The starting design was a 63-residue minibinder directed against a cupin domain protein from Pseudomonadota.

Target sequence: MSIQHFAPGDIIDISPVGGNLEATASATLIRENHIEVFRFVLKSGKSTPEHTAAGDLTIQCLQGVVELTMHGRVQVLEANQLVYLKADDAHTVKALADSVLLITILLRRQ

Starting design: QGAFELDKETIKEAAAIIKDGKDVEEKLRKLAKRWLKKNGYDDPTDTLVVDMMVTIEQAVDAQ

Predicted structure:
């Protein structure tokens, strides 16, 4: 079954879901040639492997709290906070509590 | 809309990879890329692949 994205002009509700995180799925919201936006659900205690993005990006915490590890530095990102990373910044994200992130990637055109 | 909905076969394969315990990250990364390609994501970004890897792991944990 194909994954459907929001069309240009669609209003996307990114409101916090509260305690009902089991009903919240990770989803690709926008996927265009120059921009990708997705919601990433990360349950308490889970970590991503270290990785880089294909473009400069923001990571916004919608709900919960995560640790961002980058260049040996650990920072905490809480709800209503956002961090900007460059494409080459290798990073790891660890959820300290059940968390929902909004990730926006600016894809480079060649 | 846009939700990562995993099929039973993908969850079963991931559980086997985790149980075997060899090259788990590499194998889960390949599984995530395969799922994304099958679902219309040509040439997915590494961030999307990692998101899908974690989504798969969380589904296995939930059984």
């Amino acid at each position: 079954m194909s994954i459907q994205h929001f069309a240009p002009g669609d209003i996307i509700d990114i409101s916090p879901v509260g305690g009902n995180l089991e009903a919240t799925a990770s989803a690709t919201l926008i996927r265009e040639n120059h921009i990708e936006v997705f919601r990433f659900v990360l349950k308490s205690g889970k970590s991503t492997p270290e990785h880089t993005a294909a473009g400069d990006l923001t990571i916004q915490c919608l709900q919960g709290v995560v640790e961002l590890t980058m260049h040996g530095r650990v920072q905490v990102l809480e709800a209503n906070q956002l961090v900007y990373l460059k494409a080459d910044d290798a990073h790891t994200v660890k959820a300290l509590a059940d968390s929902v992130l909004l990730i926006t990637i600016l894809l480079r055109r060649q | 809309q846009g939700a990562f909905e995993l099929d039973k076969e993908t969850i079963k394969e991931a559980a086997a990879i985790i149980k075997d315990g060899k090259d788990v990250e590499e194998k889960l990364r390949k599984l995530a890329k395969r799922w994304l390609k099958k679902n219309g994501y040509d040439d997915p970004t590494d961030t999307l692949v990692v998101d899908m890897m974690v989504t798969i792991e969380q589904a296995v944990d939930a059984q």

All structures and binding effects here were model predictions and may differ from what experiments would show.

The binder's N-terminal loop formed backbone hydrogen bonds through G2 and F4 with target Q4, T28 and S26. In a second loop, binder Y41, D42 and T45 hydrogen-bonded to target T28, R31 and E36, respectively. Helix 3 laid T47, V50, D51 and V54 across a target surface that included F38, F40, T48, P49 and H51. Further along, binder Q58 hydrogen-bonded to the target backbone at V41 and K43, and binder D61 formed a salt bridge with target K46.

Each variant was made from and compared with the best binder design up to that point, termed the parent sequence.

## Variant 1: L48->A

When L48->A was introduced into the starting design, predicted binding was weakened. In helix 3, leucine had only grazed target T28, R31 and E36. Alanine met target F38, but binder D51 lost its contact with that ring and binder T47 lost target H51, which may have outweighed the gain.

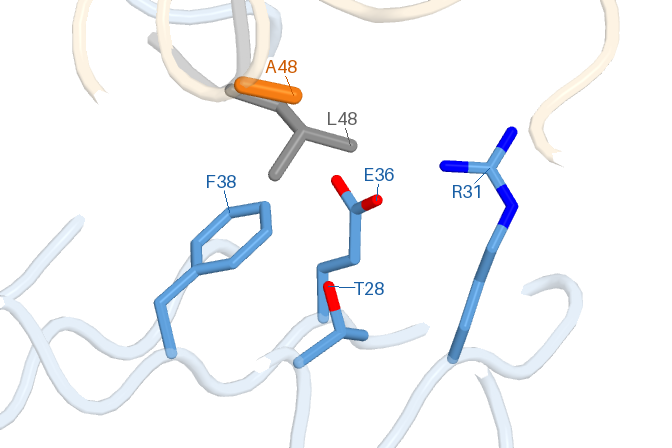
L48->A with target T28, R31, E36 and F38, showing the old side chain in gray, the new in orange and target residues in blue. In every panel, a dashed line is a polar contact in that particular model; the text goes by what most predictions agree on, which may be fewer bonds.

## Variant 2: T45->N and V50->W

If T45->N and V50->W were adopted, the parent sequence was expected to remain by far the better binder. Threonine had hydrogen-bonded to target E36, and valine had rested against target T48, P49 and H51. The variant could not be placed reliably on the target. Tryptophan may have been too bulky, but neither mutation was tested alone.

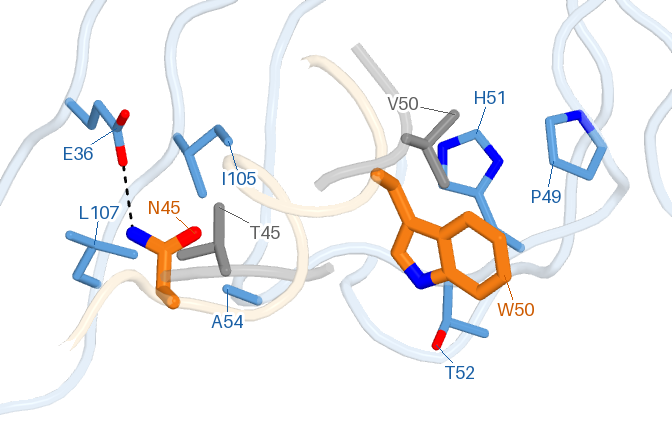
T45->N and V50->W with target residues including E36, P49, H51 and A54.

## Variant 3: D46->N

D46->N left predicted binding essentially unchanged. In helix 3, aspartate had skimmed target H51 and T52. Asparagine hydrogen-bonded to the target T52 backbone, a gain perhaps offset by binder T47 losing target H51. The mutation was not kept.

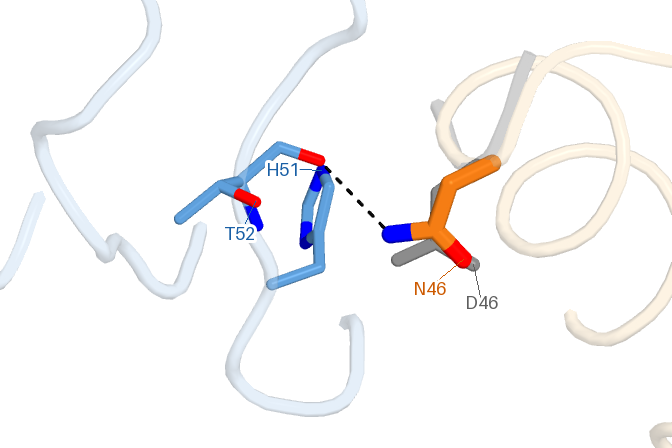
D46->N with target H51 and T52.

## Variant 4: D51->F

For the D51->F variant, modelled binding improved. Aspartate in helix 3 had held a charge against target F38 and F40, whereas phenylalanine reached target F40, L42, T48, V93, L101 and I103. A nonpolar side chain probably suited this hydrophobic patch better, even though the hydrogen bond from binder T45 to target E36 was lost. This variant became the parent sequence.

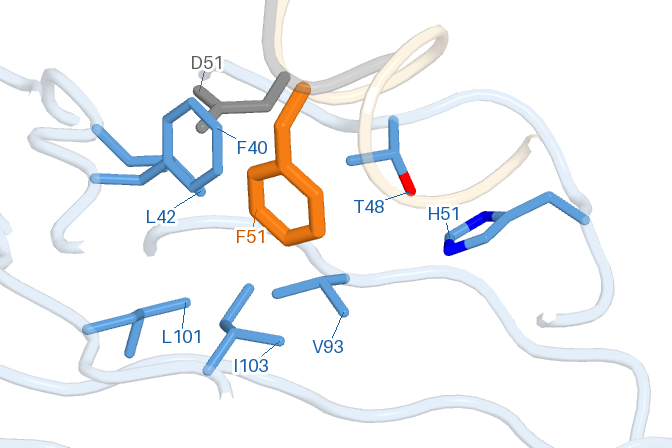
D51->F with target residues including F40, L42, V93, L101 and I103.

## Variant 5: D61->N

D61->N registered as a regression from the parent sequence in predicted binding. The neutral amide gave up the salt bridge to target K46 and scarcely reached that lysine. Binder E57 paired with it instead, apparently without making up the loss.

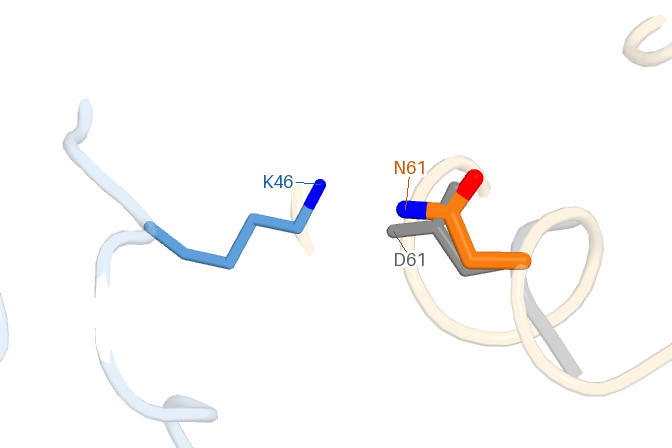
D61->N with target K46.

## Variant 6: L48->A and M52->A

As far as predicted binding went, combining L48->A and M52->A was beneficial. In helix 3, position 48 kept target F38 but released F40, and position 52 lost its marginal contact with target F40. Binder T45 regained its hydrogen bond to target E36, and binder Q1 formed one with the target H5 backbone.

Smaller neighbours may have let the helix settle around binder F51. L48->A alone had been unfavorable, but in a different background, so neither mutation could be given the credit. Both were carried forward.

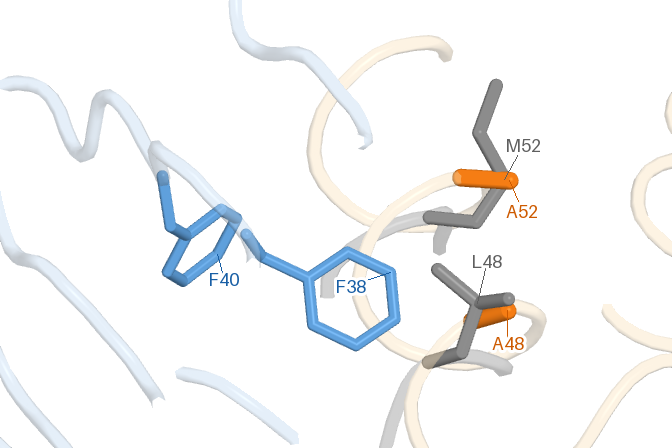
L48->A and M52->A with target F38 and F40.

## Variant 7: V54->A

When V54->A was introduced into the parent sequence, computed binding was greatly weakened. Valine in helix 3 had sat against target F40 and T48, while alanine only brushed target L42. Removing two methyl groups probably left this part of the interface underfilled.

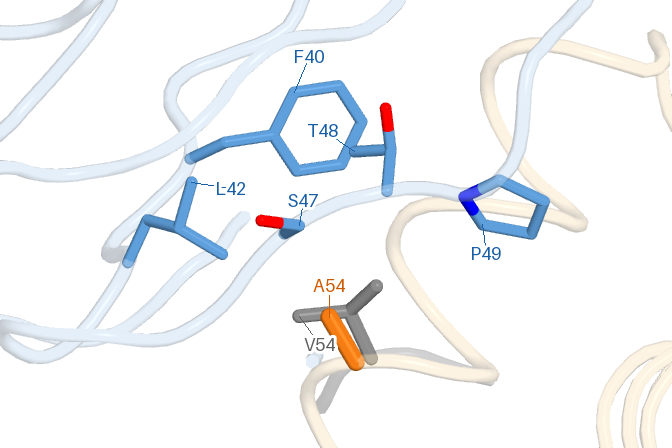
V54->A with target residues including F40, L42 and T48.

## Variant 8: V50->K

If V50->K went ahead, the parent sequence was predicted to be much the better binder. Valine had fitted against target T48, P49 and H51, and with lysine no dependable binding arrangement emerged. The site probably accommodated a compact nonpolar group more readily than a long, charged one.

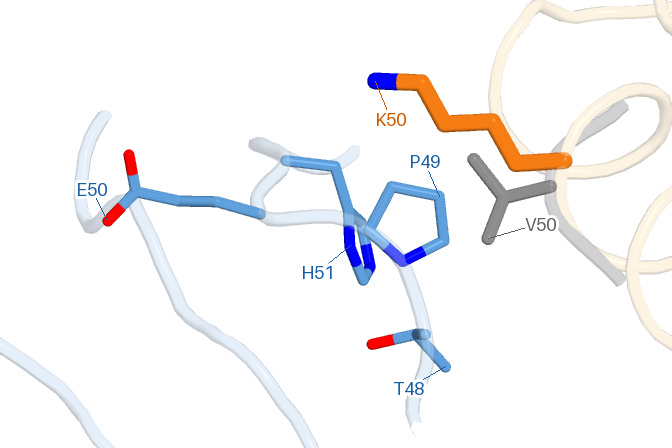
V50->K with target T48, P49, E50 and H51.

## Variant 9: N39->H and G40->W

Together, N39->H and G40->W weakened predicted binding. The original residues, where helix 2 entered a loop, had made only glancing contacts. Histidine lay against target M1 and I3 and hydrogen-bonded to the M1 backbone, while tryptophan met target S2. These additions did not explain the decline, although binder Q1 lost its bond to target H5 and replacing glycine may have strained the loop.

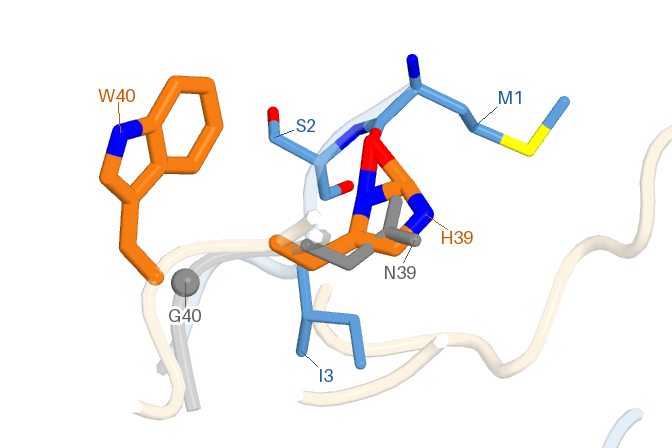
N39->H and G40->W with target M1, S2 and I3.

## Variant 10: Y41->R

For the Y41->R variant, modelled binding deteriorated sharply. Arginine kept tyrosine's hydrogen bond to target T28, but lost target I3 and brought a positive charge close to target R31. The backbone bond from binder D42 to target R31 also disappeared, consistent with repulsion disturbing the loop.

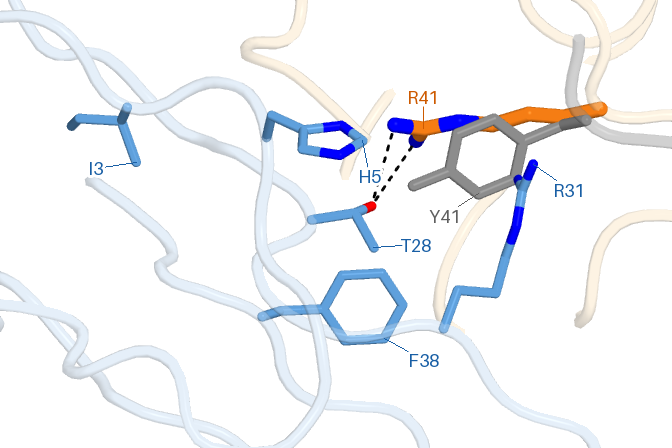
Y41->R with target residues including I3, T28 and R31.

## Variant 11: F51->I

F51->I registered as a large improvement on the parent sequence in predicted binding. In that parent, phenylalanine touched target F38, F40 and I103. Isoleucine kept only the two aromatic partners, and binder F4 gained contact with target T28. The smaller, branched side chain may have fitted the rings better, with shape mattering more than reach. The mutation was carried forward.

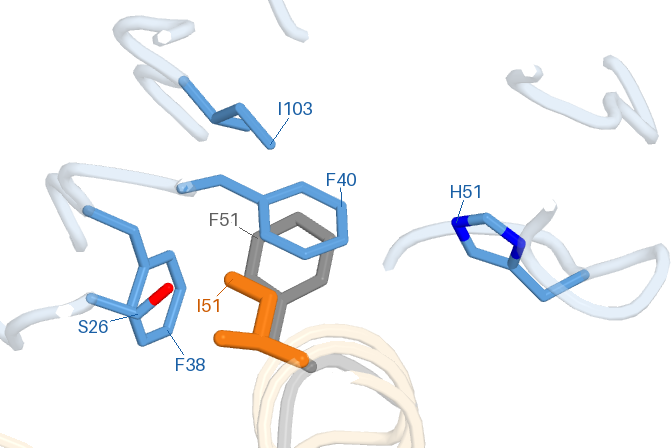
F51->I with target residues including F38, F40 and I103.

## Variant 12: V54->I

As far as computed binding went, V54->I was neutral. Both side chains rested on target F40 and T48, suggesting that an extra methyl group was tolerated but added little. Valine was retained.

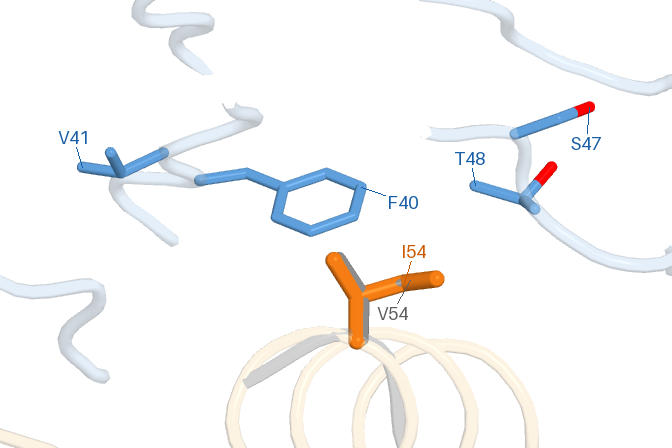
V54->I with target F40, V41, S47 and T48.

## Variant 13: Y41->F and D61->K

When Y41->F and D61->K were introduced together, predicted binding was weakened. Phenylalanine preserved the ring contacts with target I3, T28, R31 and F38 but lacked the hydrogen bond to T28. Lysine abolished the salt bridge to target K46. Either loss could have contributed, and the second echoed D61->N.

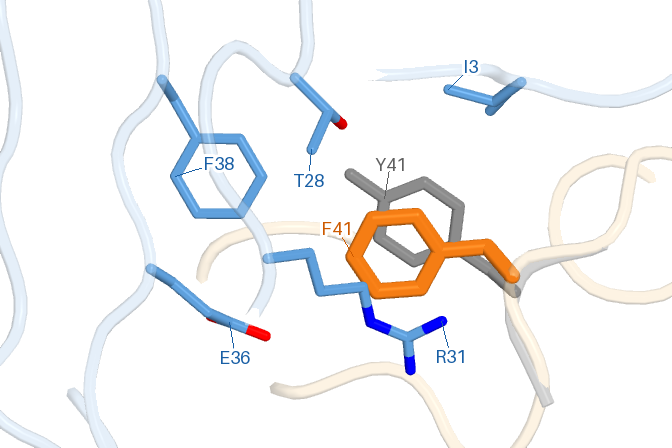
Y41->F with target I3, T28, R31, E36 and F38.

## Variant 14: D42->Y

If D42->Y were adopted, the variant was expected to roughly match the parent sequence as a binder. This loop position bonded to target R31 through its backbone both before and after, which probably made the side chain unimportant. Binder D43 added a similar bond, but the parent sequence was retained.

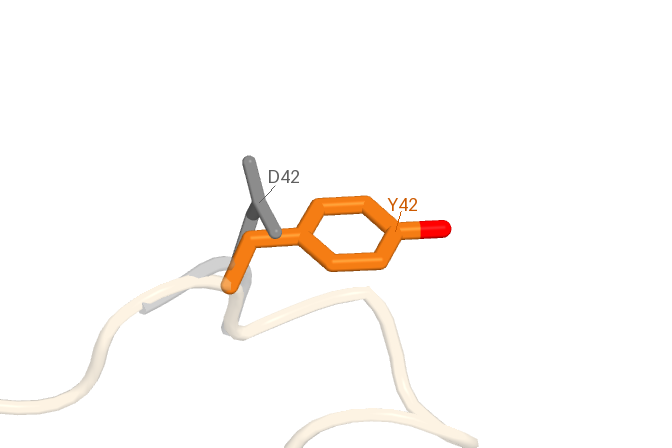
D42->Y, with no target residue near enough to be drawn.

## Variant 15: I51->L

I51->L weakened modelled binding. Leucine contacted target F38 and F40 as isoleucine had, but binder F4 lost target T28. Because the two side chains are isomers, the difference probably arose from where they branch.

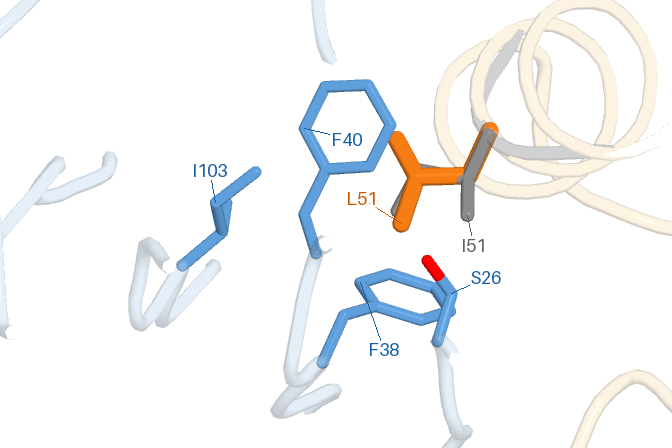
I51->L with target S26, F38, F40 and I103.

## Variant 16: Q1->R

For the Q1->R variant, predicted binding persisted almost unchanged. The binder's first residue stayed against target F6 and traded contact with target Q4 for a salt bridge to target D10. Such a pair may be worth little at a flexible terminus, and the mutation was not kept.

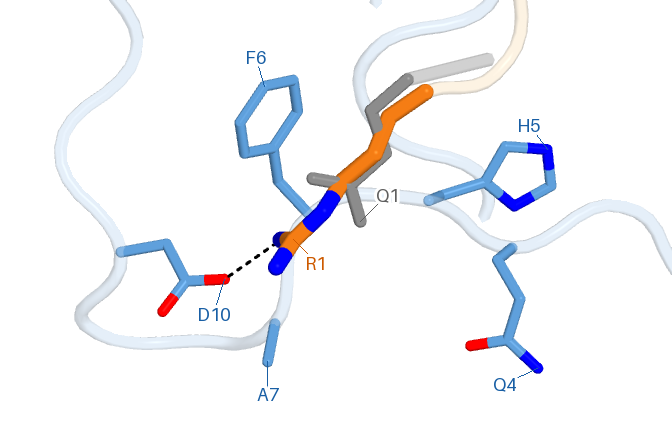
Q1->R with target residues including Q4, F6 and D10.

## Variant 17: D42->N

D42->N registered no appreciable change from the parent sequence in computed binding. The backbone hydrogen bond to target R31 survived, again suggesting that the negative charge was dispensable here. Aspartate was retained.

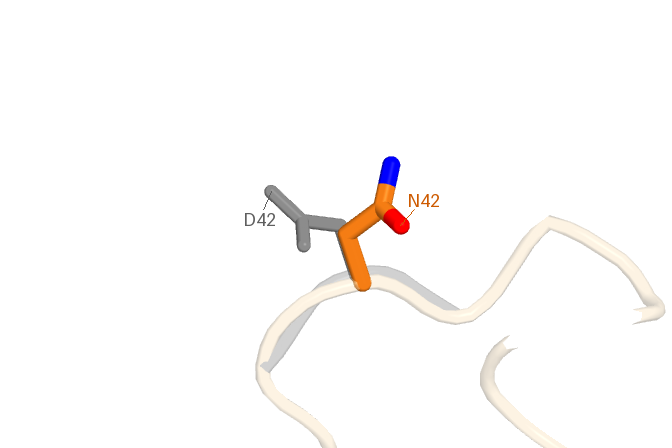
D42->N, with no target residue close enough to show.

## The final design and what the target favored

The best design was variant 11, which carried L48->A, D51->I and M52->A relative to the start. It was predicted to bind far better than the starting design, and its interface was modelled with confidence.

Final design: QGAFELDKETIKEAAAIIKDGKDVEEKLRKLAKRWLKKNGYDDPTDTAVVIAMVTIEQAVDAQ

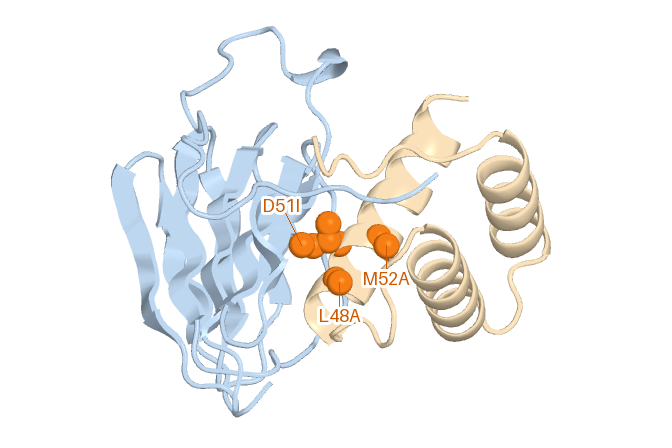
The final complex, with the target in pale blue, the binder in pale orange and the side chains changed from the start as orange spheres.

The predictions favored compact hydrophobic side chains where helix 3 crossed target F38, F40, T48 and P49. At binder position 51, isoleucine was preferred to leucine and phenylalanine, and phenylalanine to aspartate. Valine suited binder position 50, and either valine or isoleucine suited 54. Alanines at 48 and 52 helped as a pair once 51 was hydrophobic.

Around this core, the favored binder kept Y41 against target T28 and R31, and an acidic residue at 61 facing target K46. It also retained hydrogen bonds from G2, F4, T45 and Q58, whose individual contributions were not tested. Binder positions 1, 42 and 46 tolerated the replacements tried.

The predictions argued against charge at binder positions 50 and 51, truncation at 54, a positive side chain at 41 and loss of the acid at 61, and possibly against bulk at 50. Added contacts at the periphery brought no predicted gain, whereas reshaping the hydrophobic face of helix 3 did.